User: The target is the plasmid stabilization protein ParE from Sphingomonadales: MPEGYASELQRRCVIHLVLRPRARRDLANIWLYTADRWGTDHADAYVASINAEMDRILAFPQSGSRVVGLPDDYRKIRSGSHRAIYRWTDAELIVVRVVHAREDVAEDWATE
The starting binder is this nanobody: QVQLQESGGGLVQAGGSLRLSCTYSGQTSSILKMGWFRQAPGKERETVATINLFIDLPQYADAVKGRFTISRDNAKDTVYLEMNSLKPEDTAVYYCASRLSSDRPGEFDNWGQGTQVTVSS
Where do they meet?

Advisor: The site is mostly helical, including the target's L27, W31, D41, D44 and V47, with L17 and L19 on a strand. Nothing is measured in a lab: the structures and the effect of each mutation are computed predictions. Numbering runs sequentially along each chain, without an antibody scheme. Each trial mutates the binder and is compared with the reference, the best design so far.

User: In CDR3, G106 makes a backbone hydrogen bond to the target's D41. What does G106A do to affinity?

Advisor: It leaves predicted affinity about the same, so the reference stays. Alanine rests against D41 instead of hydrogen bonding, apparently an even trade.

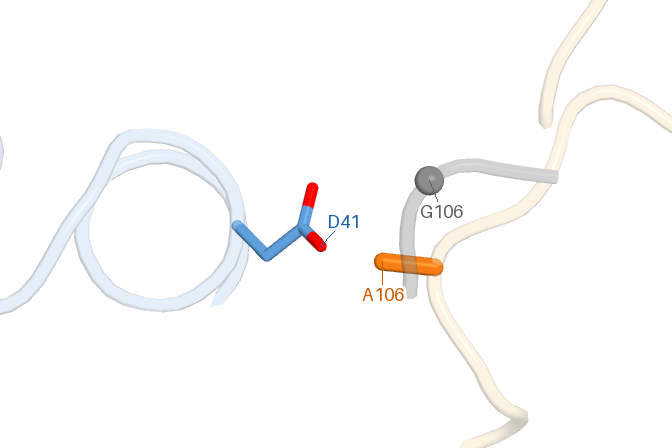
G106A beside the target's D41, with the old side chain gray, the new one orange and target residues blue. These views use one predicted model apiece and draw its polar contacts as dashes; the discussion ignores those that don't recur across predictions.

User: Q59 in CDR2 lies against the target's W31. Would binding suffer with Q59Y?

Advisor: Yes, predicted binding suffers. Tyrosine finds no lasting contact, so its stiffer ring may be unable to settle where glutamine does.

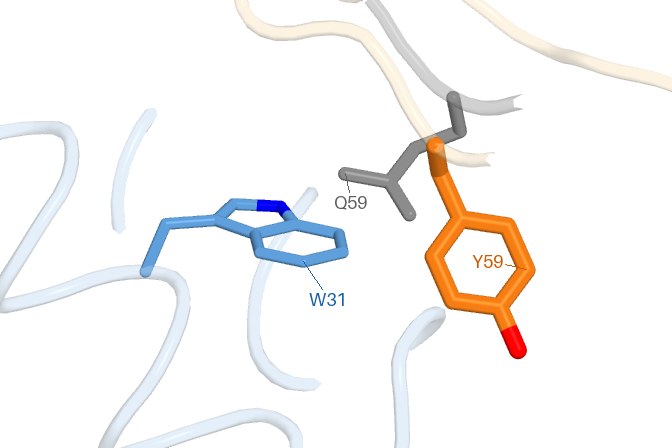
Q59Y with the target's W31.

User: P105 in CDR3 touches the target's D41. Is P105A beneficial, detrimental or neutral?

Advisor: Neutral, as modelled, and it is not kept. Alanine still touches D41, suggesting that proline's ring is dispensable.

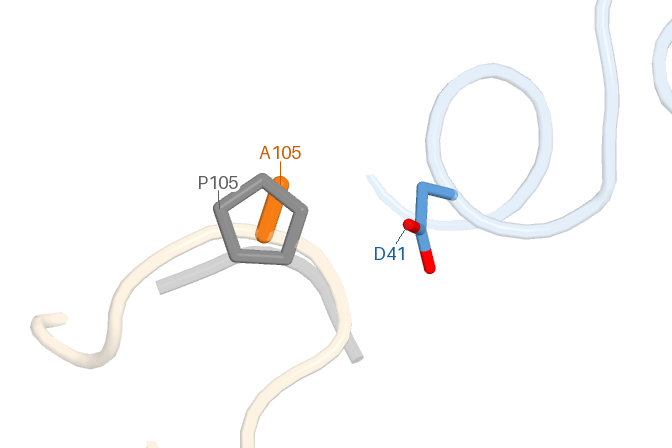
P105A with the target's D41.

User: N52 in CDR2 only grazes the target's W31 and D44. Does N52K improve complementarity?

Advisor: No, predicted binding worsens sharply, and no reliable bound arrangement emerges. Lysine could in principle pair with D44, but perhaps lacks room here.

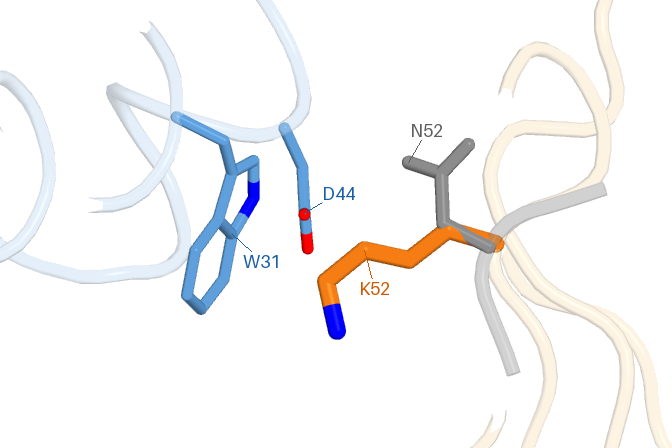
N52K with the target's W31 and D44.

User: K33 in CDR1 both presses against the target's D44 and forms a salt bridge with it. What does K33R do?

Advisor: It reduces predicted affinity. Arginine retains the salt bridge but loses the packing, so charge alone seems insufficient.

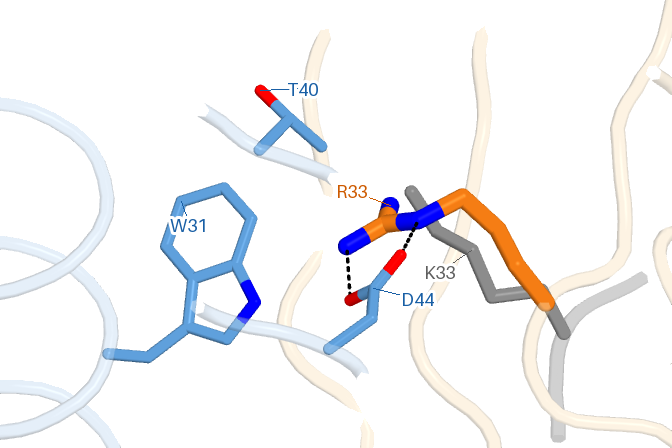
K33R with the target's W31, T40 and D44.

User: F54 in CDR2 sits against the target's L17, L19, L27, V47 and N51. Would F54W hurt binding?

Advisor: No, binding is predicted to improve, and this becomes the reference. Tryptophan keeps those contacts and also reaches the target's I50, probably filling this largely hydrophobic pocket more completely.

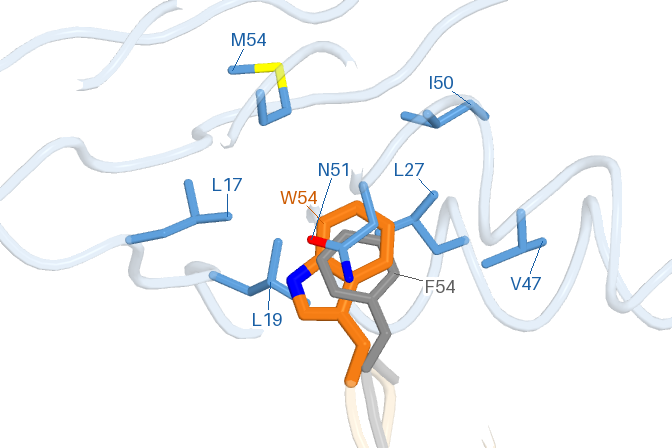
F54W among the target's L17, L19, L27, V47, I50 and N51.

User: Next door, the binder's I55 touches the target's L27 and V47. How would you label I55W?

Advisor: Strongly detrimental in the prediction, which yields no trustworthy complex. A second bulky ring beside the binder's W54 may overcrowd the site.

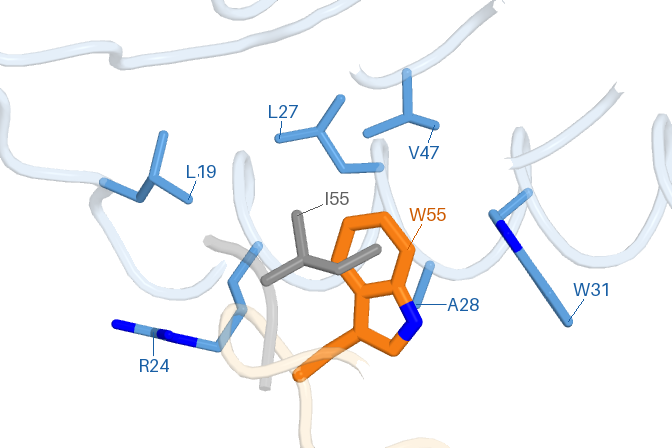
I55W near the target's L27, W31 and V47.

User: S101 in CDR3 has no consistent contact with the target. Does S101R improve the fit?

Advisor: Yes, predicted binding improves, and the mutation joins F54W in the reference. Arginine forms a salt bridge with the target's D55, likely because it supplies the reach and positive charge that serine lacks.

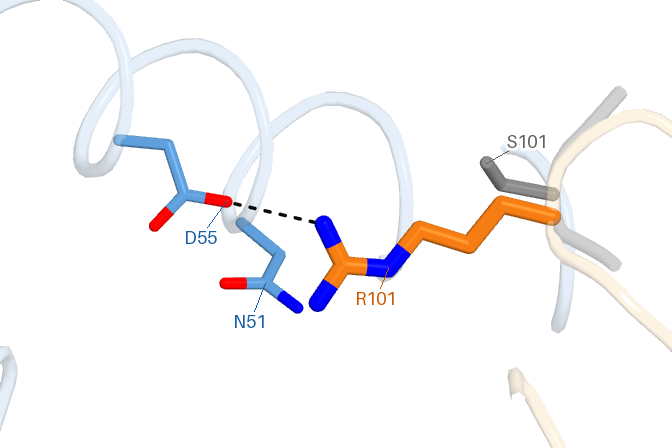
S101R with the target's N51 and D55.

User: The binder's W54 occupies the pocket that includes the target's I50. What does reverting it with W54F do?

Advisor: It lowers predicted affinity. The I50 contact disappears while the others remain, supporting the idea that the larger ring matters, with R101 present too.

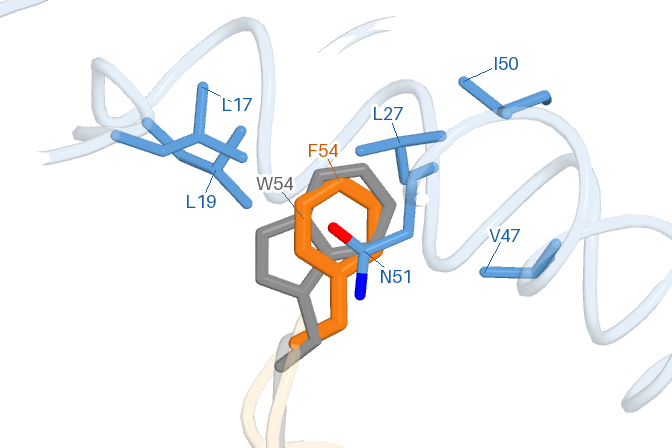
W54F among the target's L17, L19, L27, V47, I50 and N51.

User: Would binding suffer with I55L, where isoleucine meets the target's L27 and V47?

Advisor: Yes, severely, according to the prediction. Leucine touches the same residues, though the binder's G106 loses its hydrogen bond to the target's D41. The contacts hardly explain so large a drop; isoleucine's branching near the backbone may matter.

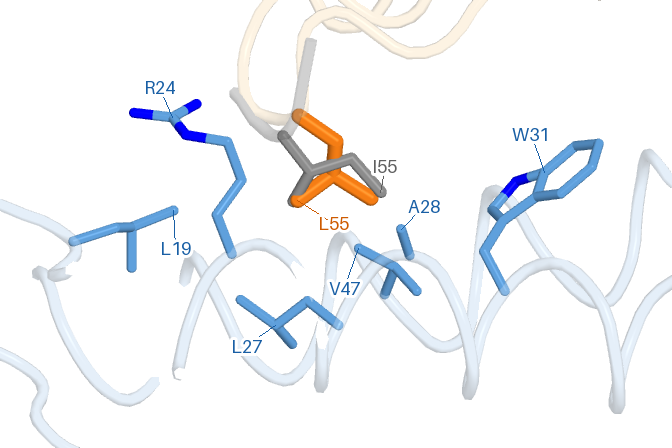
I55L near the target's L27, W31 and V47.

User: K33 still packs and pairs with the target's D44. With W54 and R101 in the binder, which label fits K33R?

Advisor: Detrimental to predicted binding, as before. Again the salt bridge survives without the packing, suggesting that lysine's shape fits better in both settings.

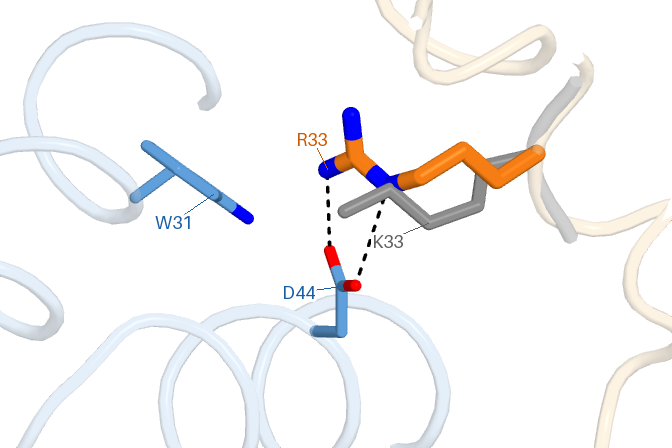
K33R with the target's W31 and D44.

User: Does W54D, replacing the ring that lies among the target's leucines, V47, I50 and N51, improve complementarity?

Advisor: No, predicted binding falls steeply, with no dependable placement of the binder. Aspartate presumably leaves the pocket unfilled, and burying its charge among hydrophobic residues would be costly.

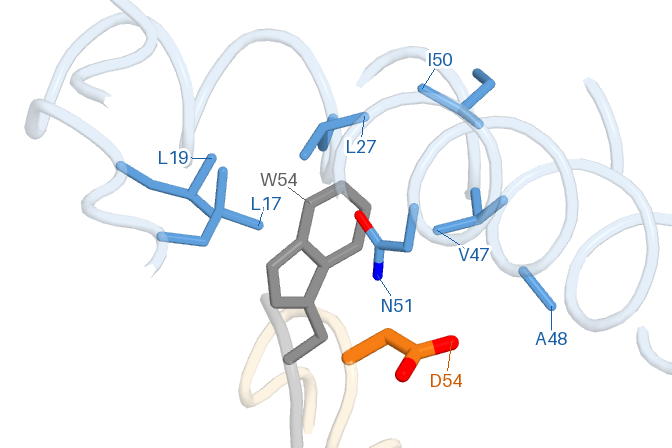
W54D with the target's L17, L19, L27, V47 and I50.

User: The binder's L32, in CDR1, rests on the target's D44. What does L32F do to affinity?

Advisor: It raises predicted affinity and enters the reference. Phenylalanine lies on the target's V47, A48 and N51 instead, plausibly a better surface for a hydrophobic group than a charged aspartate. The binder's R101 also gains packing against the target's A48, N51 and A52, which may contribute. The binder's G106 loses its hydrogen bond, so that bond appears nonessential.

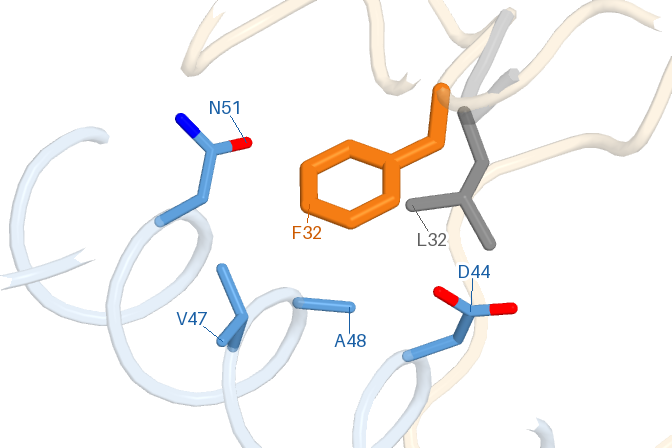
L32F with the target's D44, V47, A48 and N51.

User: Would binding suffer if K33Y replaced the lysine that packs and pairs with the target's D44?

Advisor: Yes, it is predicted to weaken. Tyrosine touches D44 and hydrogen bonds to it, but cannot form a salt bridge, and the binder's P105 loses contact with the target's H42. Taken with arginine, this suggests the position needs both charge and close fit.

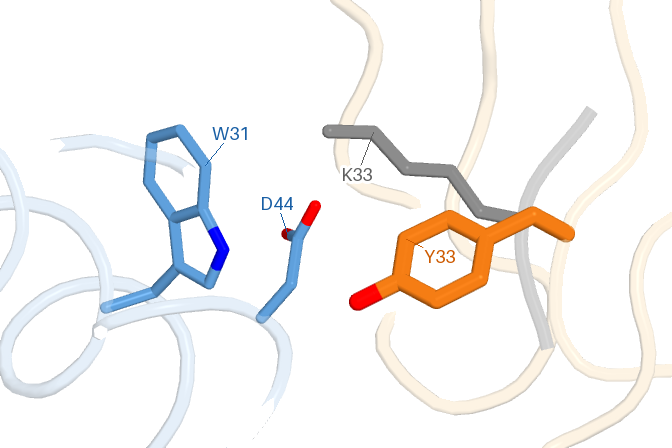
K33Y with the target's W31 and D44.

User: What label does I55V get, given isoleucine's contacts with the target's L27 and V47?

Advisor: Heavily detrimental, as computed. Valine keeps L27 but misses V47. In CDR3, R101 trades packing on the target's A48 for packing on its D55, and P105 leaves the target's H42. Valine shares isoleucine's branching and leucine its size, so both features are probably needed.

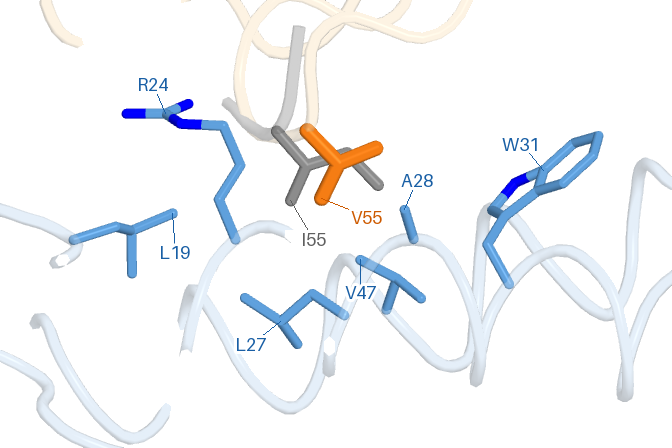
I55V near the target's L27, W31 and V47.

User: W54 fills its pocket and now also makes a backbone hydrogen bond to the target's R24. Does W54L improve the fit?

Advisor: No, predicted binding is much worse. Leucine keeps only the target's L19, L27 and N51. Nearby contacts rearrange, with the binder's F32 leaving N51 and its R101 losing a hydrogen bond there. Hydrophobicity without a broad ring seems inadequate.

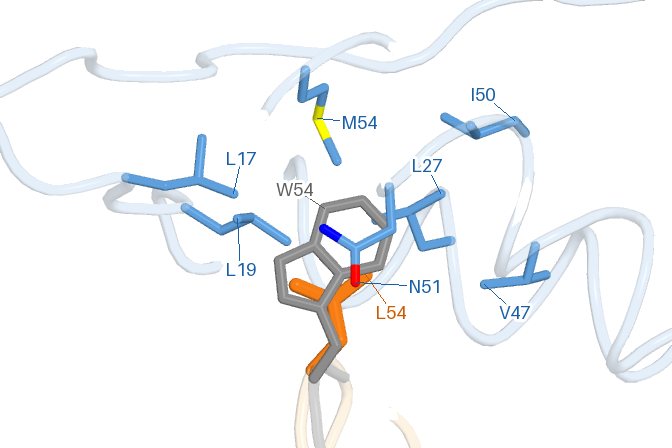
W54L among the target's L17, L19, L27, V47, I50 and N51.

User: Which design is best overall, and what does this target want?

Advisor: The best carries L32F, F54W and S101R, and has a confidently modelled interface with far better predicted binding than the start: QVQLQESGGGLVQAGGSLRLSCTYSGQTSSIFKMGWFRQAPGKERETVATINLWIDLPQYADAVKGRFTISRDNAKDTVYLEMNSLKPEDTAVYYCASRLRSDRPGEFDNWGQGTQVTVSS

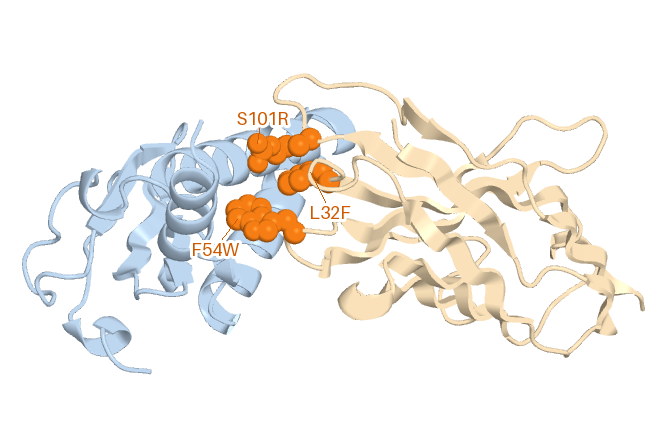
The whole final complex, with the target pale blue, the binder pale orange and side chains that differ from the start as orange spheres.

The predictions favor a closely fitted hydrophobic core in CDR2: tryptophan at binder position 54, reaching the target's I50, and isoleucine at 55, against its L27 and V47. Phenylalanine at binder position 32 extends that packing along the helix. Around this core they favor positive charges facing the target's aspartates, with the binder's K33 at D44 and its R101 at D55.

In the binder, positions 105 and 106 each tolerate alanine, while N52 and Q59 are best retained on this evidence. The predictions argue against a smaller or charged residue at 54, lysine at 52, tyrosine at 33 or 59, and even such conservative swaps as K33R, I55L and I55V.